# Designing a nanobody against a DUF3791 domain-containing protein

The target is a DUF3791 domain-containing protein from Bacteroidales.

Target sequence: MSKKDKDIALFVAFCIEEYGAAKGMTGEQALDLFSQYGVTDYLSKCFEPLHTQGRKWLIDEIDEFIEIRKNTEA

Starting nanobody, numbered sequentially along the chain: EVQLVESGGGLVQPGGSLRLSCAASGFRFIIARMSWVRQAPGKGLEWIGRIIMGGLAAYNPSLQSLVTISRDNSKNTLYLQMNSLRAEDTATYYCARNPGPGRTDYDYWGQGTTVTVSS

Predicted structure:
Amino acid sequence: MSKKDKDIALFVAFCIEEYGAAKGMTGEQALDLFSQYGVTDYLSKCFEPLHTQGRKWLIDEIDEFIEIRKNTEA
Amino acid sequence: EVQLVESGGGLVQPGGSLRLSCAASGFRFIIARMSWVRQAPGKGLEWIGRIIMGGLAAYNPSLQSLVTISRDNSKNTLYLQMNSLRAEDTATYYCARNPGPGRTDYDYWGQGTTVTVSS
């Protein structure tokens, strides 16, 4: 596994834990939600601009991403 | 210095299509949330839609079937594609920057580009 792949994995894990903590859900629940709406793929694809952002910024961005996905997939 | 410059407006016949551009500079465009807003003569502002990083967009439901917002991060440019234009779409069209996720306000606006839909 490359260093880049490890850095992406750590970033995704960070987002799962911080999002779960912010929403009062477990990491497993947050991971399931991320998988359902493609959040994990988004975080990996856009790793470079995303990983330099702060925690609150990332949580709010993930909220908006999920909301848009819910509305377009309905 | 943050600058937003709209272009591509003009006169178009009903049923026509038009693509507007918004050239951005002075900020990191790739992470920016960008919106299109329009104002018909003598009317208030009407939100058209917003695009976030990665190209995902949310739209005003009343306009969703008529418009598509896109971005080209390599050119620092935001686009608005409008189809099946009607006289009621005559307006000045603005691009605007949202200050961050979870915000509904705008910190920078362009000067606007005017679209006139008339036979």

All structures and binding outcomes here come from prediction, not measurement.

## 1. Proline 101 to valine

Problem: The starting nanobody is the first reference, the design to beat. Its CDR3 residue Pro101 rests against target Trp57, Asp60 and Glu61. What does a swap to valine do?

Solution: Predicted affinity is lower, so proline stays. The variant has no reliable placement on the target; proline's rigid ring may help shape the loop.

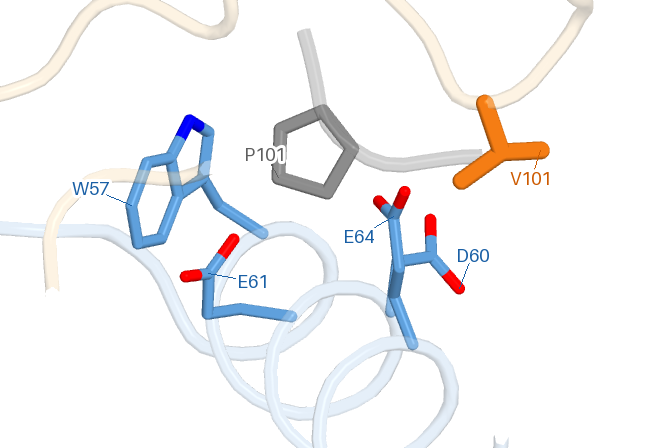
Proline 101 to valine, overlaid on the reference pose, with the old side chain gray, the new one orange and target Trp57, Asp60, Glu61 and Glu64 blue. Dashes in these pictures mark polar contacts in a single prediction; the text follows the consensus of the predictions, so the two can differ.

## 2. Alanine 58 to glycine

Problem: Binder Ala58, in CDR2, touches target Ile68. Does removing its methyl group matter?

Solution: Predicted affinity is about the same, and the reference stands. Gly58 only grazes Ile68, but binder Arg50 now leans on that residue, perhaps compensating.

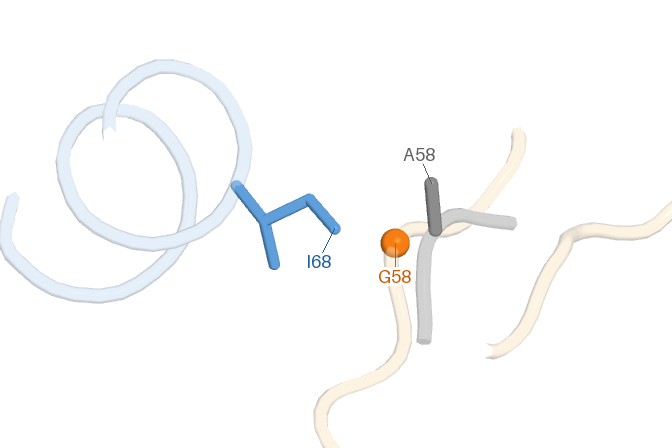
Alanine 58 to glycine, beside target Ile68.

## 3. Leucine 56 to arginine

Problem: In CDR2, binder Leu56 lies against target Phe65, Ile68 and Arg69. How does arginine fare there?

Solution: The variant is predicted to bind much more weakly and is dropped. Its position is uncertain, but a positive charge probably suits neither the hydrophobic patch nor the target's Arg69.

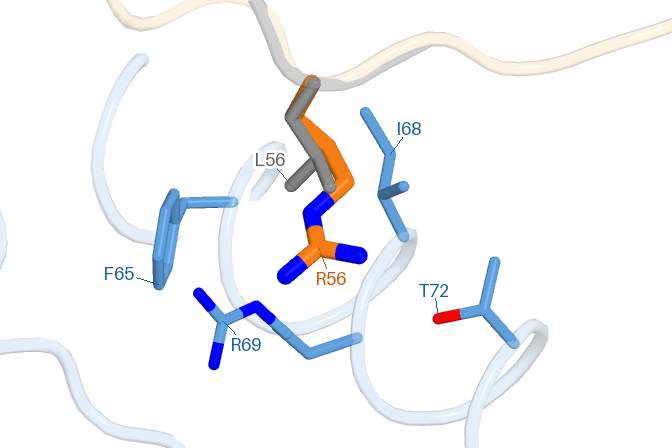
Leucine 56 to arginine, overlaid on the reference pose near target Phe65, Ile68 and Arg69.

## 4. Methionine 53 to aspartate

Problem: Binder Met53, in CDR2, makes a backbone hydrogen bond to target Tyr42 and contacts Cys46, Pro49 and Leu50. What follows from a swap to aspartate?

Solution: The swap is expected to reduce affinity sharply, so methionine remains. No dependable pose emerges. Burying a carboxylate among largely nonpolar neighbors is likely costly.

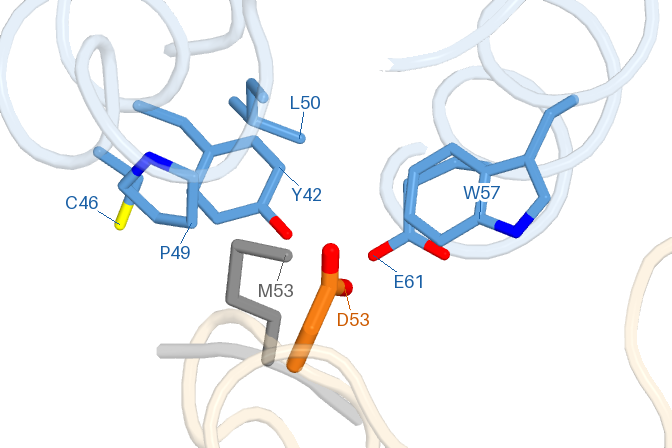
Methionine 53 to aspartate, overlaid on the reference pose near target Tyr42, Cys46, Pro49 and Leu50.

## 5. Leucine 56 to glycine

Problem: What if binder Leu56 becomes glycine, leaving no side chain facing target Phe65, Ile68 and Arg69?

Solution: This variant underperforms in silico and is set aside. It cannot be placed with confidence, plausibly because glycine leaves the patch uncovered and loosens CDR2.

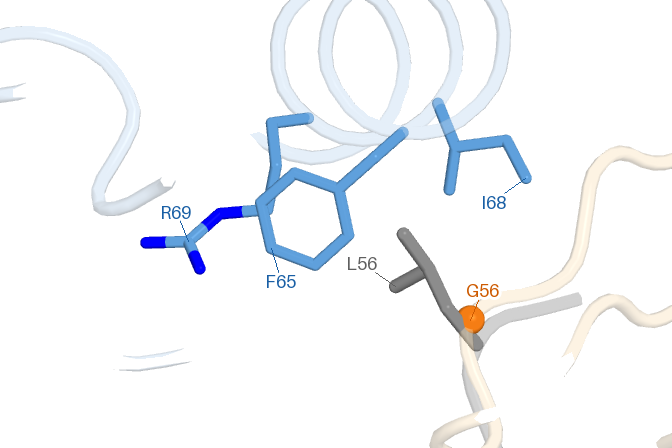
Leucine 56 to glycine, with target Phe65, Ile68 and Arg69.

## 6. Methionine 53 to alanine

Problem: Binder Met53 meets target Tyr42, Cys46, Pro49 and Leu50. What does trimming it to alanine do?

Solution: Predicted affinity hardly moves, leaving the reference unchanged. Ala53 just brushes target Tyr42 and Glu61, while binder Arg28 gains a hydrogen bond to target Thr52. That bond may offset the lost contacts, or methionine's length may add little.

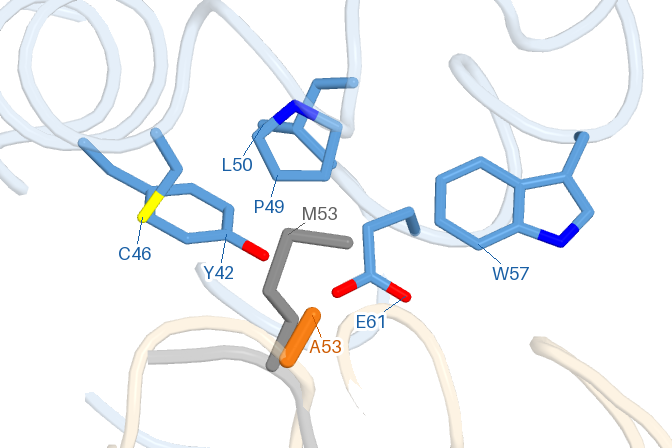
Methionine 53 to alanine, with target Tyr42, Cys46, Pro49, Leu50 and Glu61.

## 7. Arginine 50 to glutamine

Problem: Binder Arg50, in CDR2, forms a salt bridge with target Glu64. How does glutamine compare?

Solution: The swap is expected to hurt, and arginine is kept. The modelled arrangement is unreliable, but neutral glutamine cannot form a salt bridge, which suggests the charge pair matters.

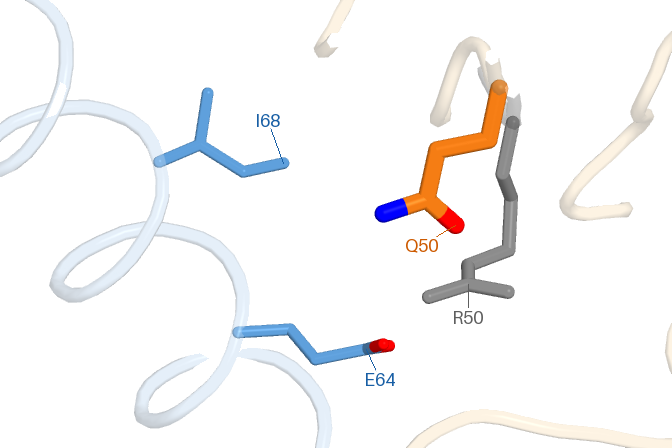
Arginine 50 to glutamine, near target Glu64 and Ile68.

## 8. Arginine 28 to glutamate

Problem: In CDR1, binder Arg28 rests on target Pro49. What happens when glutamate reverses its charge?

Solution: The variant is predicted to bind about as tightly and is not adopted. Glu28 has no lasting contact with the target, so arginine's contact with Pro49 appears dispensable.

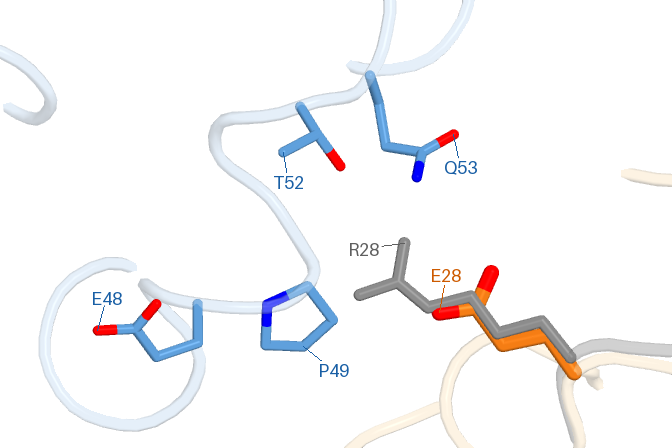
Arginine 28 to glutamate, with target Glu48, Pro49, Thr52 and Gln53.

## 9. Isoleucine 52 to tyrosine

Problem: Binder Ile52, in CDR2, nestles against target Glu64, Phe65 and Ile68. What is the effect of tyrosine?

Solution: Predicted affinity is lower, so isoleucine stays. No trustworthy pose results; the larger ring and its hydroxyl may not fit where a compact hydrocarbon does.

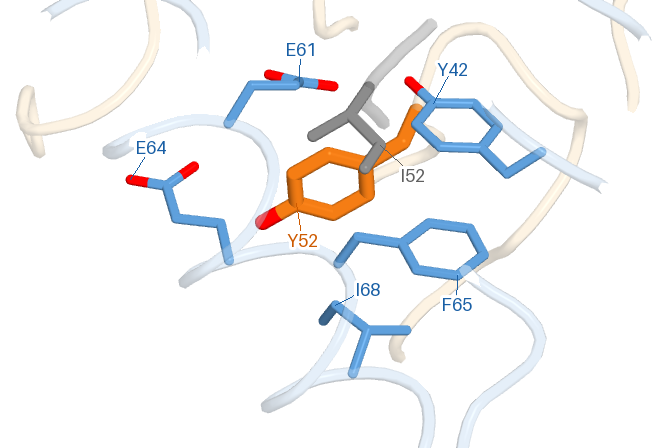
Isoleucine 52 to tyrosine, near target Glu64, Phe65 and Ile68.

## 10. Proline 101 to histidine

Problem: Binder Pro101 contacts target Trp57, Asp60 and Glu61. How does histidine, a polar aromatic residue, do beside them?

Solution: It underperforms in silico and is discarded, with no clear binding position. As with valine, losing proline's backbone constraint is a plausible cause.

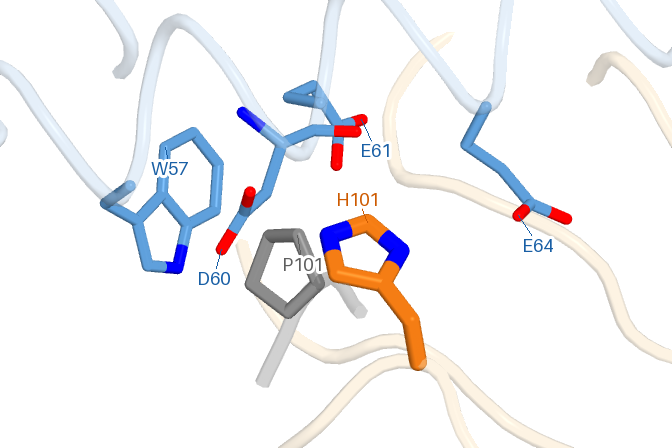
Proline 101 to histidine, with target Trp57, Asp60 and Glu61.

## 11. Methionine 53 to phenylalanine

Problem: Binder Met53 lies by target Tyr42, Cys46, Pro49 and Leu50. What if phenylalanine takes its place?

Solution: The variant is predicted to bind more weakly, and the reference holds. Its placement is doubtful. Although phenylalanine is hydrophobic, its broad, rigid ring may crowd the site.

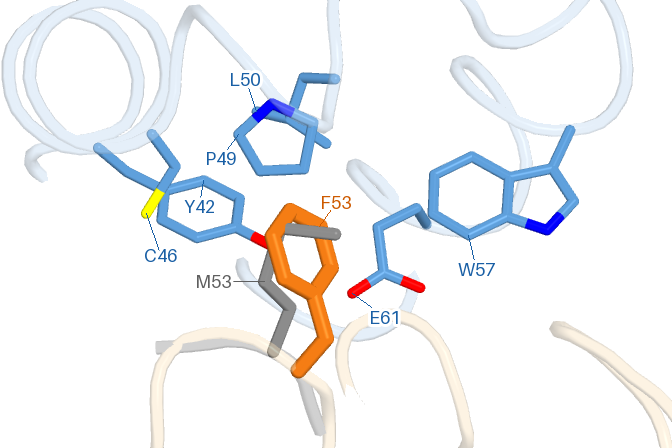
Methionine 53 to phenylalanine, among target Tyr42, Cys46, Pro49 and Leu50.

## 12. Arginine 28 to proline

Problem: Binder Arg28 touches target Pro49. Does a swap to proline change the prediction?

Solution: Expected affinity stays roughly level, so arginine remains. Pro28 makes no consistent target contact. Together with the glutamate variant, this points to a tolerant position.

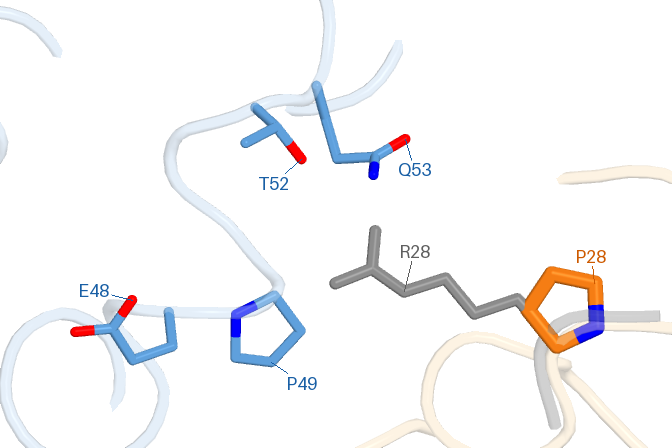
Arginine 28 to proline, with target Glu48, Pro49, Thr52 and Gln53.

## 13. Isoleucine 30 to leucine

Problem: Binder Ile30, in CDR1, also leans on target Pro49. How does its isomer leucine compare?

Solution: The two perform alike in silico, and isoleucine is retained. Leu30 still reaches Pro49, so this contact seems indifferent to where the side chain branches.

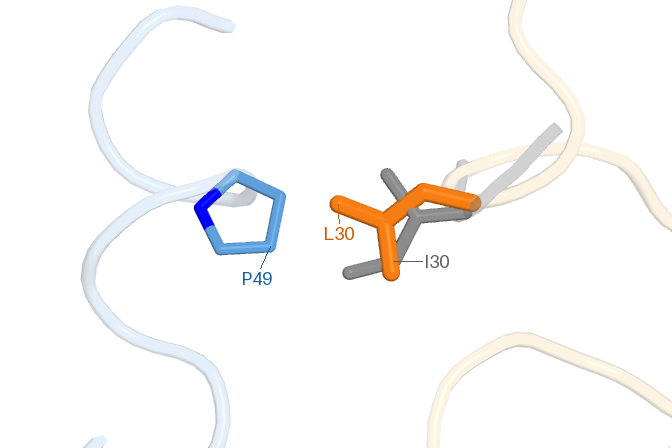
Isoleucine 30 to leucine, beside target Pro49.

## 14. Leucine 56 to isoleucine

Problem: Binder Leu56 covers target Phe65, Ile68 and Arg69. What does isoleucine do here?

Solution: Predicted affinity is essentially unchanged, and leucine stays. Ile56 touches the same residues. Set beside arginine and glycine, this suggests the patch needs a medium-sized hydrophobic side chain.

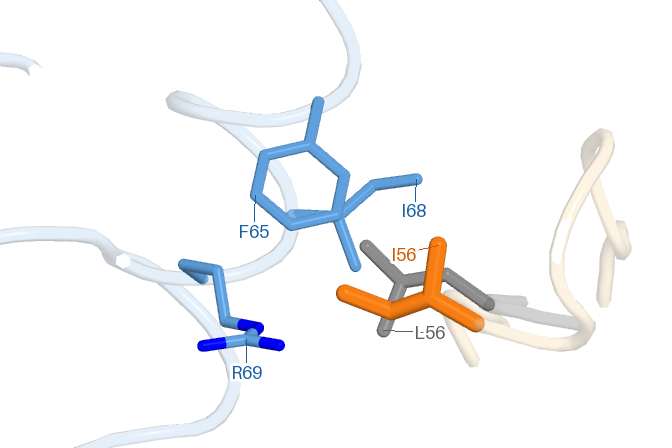
Leucine 56 to isoleucine, with target Phe65, Ile68 and Arg69.

## 15. Arginine 33 to lysine

Problem: In CDR1, binder Arg33 makes a salt bridge with target Glu64. What follows if it becomes lysine?

Solution: The swap is expected to be neutral and is not carried forward. Lys33 keeps the salt bridge and also lies against Glu64, so the two basic residues seem interchangeable here.

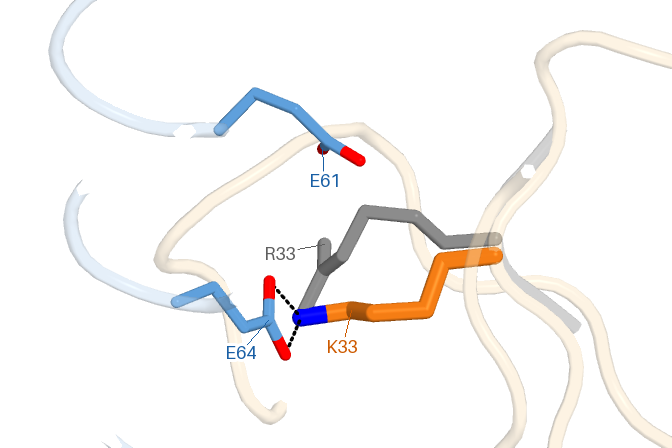
Arginine 33 to lysine, near target Glu61 and Glu64.

## 16. Asparagine 98 to histidine

Problem: Binder Asn98, in CDR3, has no persistent contact with the target. Does histidine make a difference?

Solution: The variant is predicted to bind more tightly and becomes the reference. His98 also lacks a stable target contact, but binder Arg33 gains a salt bridge with target Glu61, and binder Gly102 a backbone hydrogen bond to target Glu64. The effect is probably indirect, perhaps through the shape of CDR3.

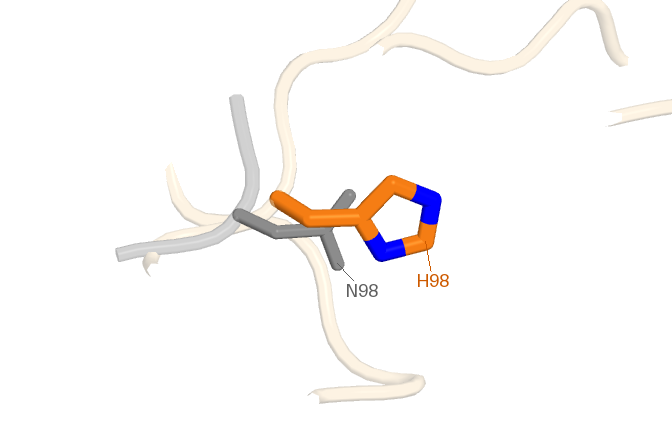
Asparagine 98 to histidine, with no target residue close enough to be drawn.

## 17. Methionine 53 to tyrosine

Problem: In the His98 reference, binder Met53 keeps its backbone bond to target Tyr42 and touches Cys46, Pro49, Leu50 and Trp57. How does tyrosine fare?

Solution: Predicted affinity is far lower, and the swap is rejected. No convincing pose is found. Like phenylalanine, tyrosine may be too bulky, and burying its hydroxyl could add a further cost.

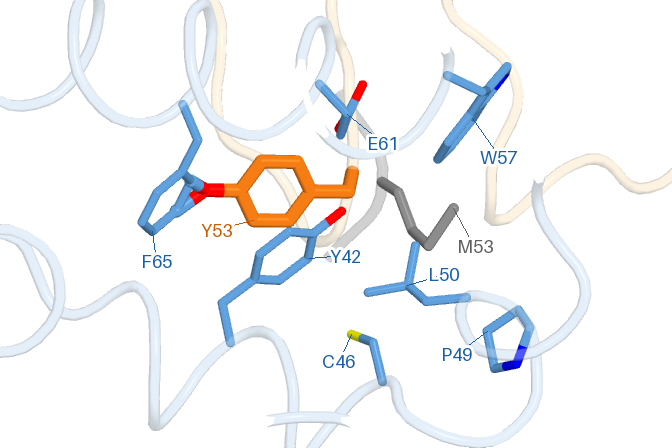
Methionine 53 to tyrosine, among target Tyr42, Cys46, Pro49, Leu50 and Trp57.

## 18. Methionine 53 to valine

Problem: Binder Met53 still faces target Tyr42, Cys46, Pro49, Leu50 and Trp57. What does a swap to valine do?

Solution: It is expected to enhance affinity greatly, and valine joins His98 in the reference. Val53 keeps the backbone bond to target Tyr42 and fits against Cys46, Leu50 and Glu61. Binder Arg28 gains a hydrogen bond to target Thr52, and binder Ile31 now meets target Pro49. A short, branched side chain may let CDR1 settle onto the target while filling space that alanine leaves empty.

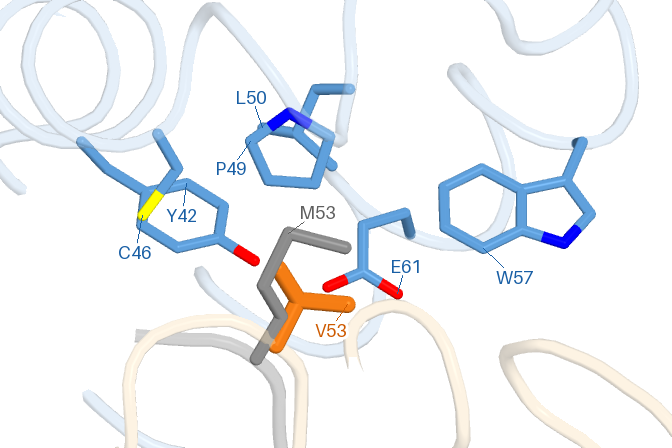
Methionine 53 to valine, with target Tyr42, Cys46, Leu50 and Glu61.

## 19. Arginine 33 to alanine

Problem: In the reference carrying Val53 and His98, binder Arg33 lies against target Glu64 and forms a salt bridge with it. What happens with alanine?

Solution: The variant outperforms the reference in silico and replaces it. Ala33 has no sustained target contact, so the contacts do not explain the gain. Possibly a second arginine is redundant, since binder Arg50 already pairs with Glu64.

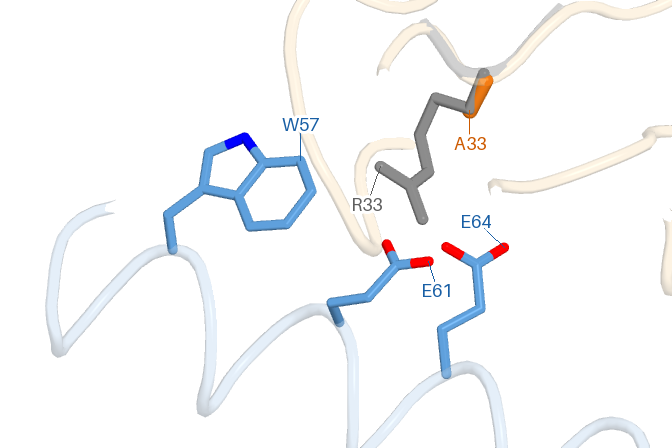
Arginine 33 to alanine, near target Trp57, Glu61 and Glu64.

## The final design

The best design combines three swaps: asparagine 98 to histidine, methionine 53 to valine and arginine 33 to alanine. It is predicted to bind far more tightly than the starting nanobody, and its interface is modelled with confidence.

Final sequence: EVQLVESGGGLVQPGGSLRLSCAASGFRFIIAAMSWVRQAPGKGLEWIGRIIVGGLAAYNPSLQSLVTISRDNSKNTLYLQMNSLRAEDTATYYCARHPGPGRTDYDYWGQGTTVTVSS

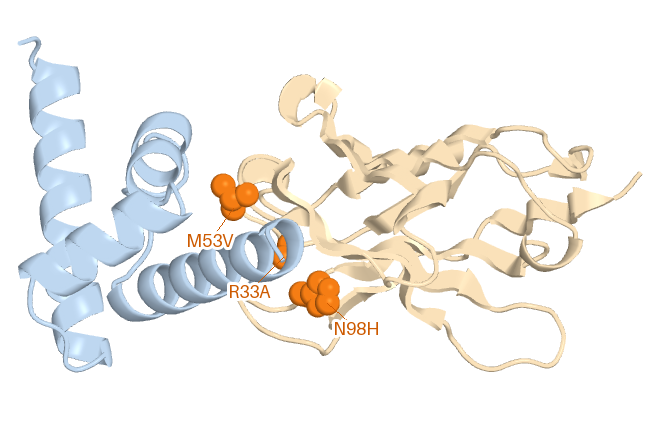
The whole final complex, with the target pale blue, the binder pale orange and the side chains that differ from the start as orange spheres.

## What this target wants from a binder

The predictions favor aliphatic side chains in CDR2. Binder Ile52 and Leu56 cover the target helix around Phe65 and Ile68, with isoleucine about as good at 56. At binder position 53, valine is the best residue tried against target Cys46 and Leu50.

They also favor a salt bridge from binder Arg50 to target Glu64, which additionally bonds to the backbone of binder Gly102, and proline at binder position 101 against target Trp57. Binder His98 and Ala33 appear to help indirectly, though alanine is tested only alongside the other two retained swaps. CDR1 contacts target Pro49, Thr52 and Gln53, and binder positions 28, 30 and 58 tolerate the swaps tried in the starting design.

On the binder, the predictions argue against aromatic rings at 52 or 53, aspartate at 53, arginine or glycine at 56, losing the charge at 50, and valine or histidine at 101.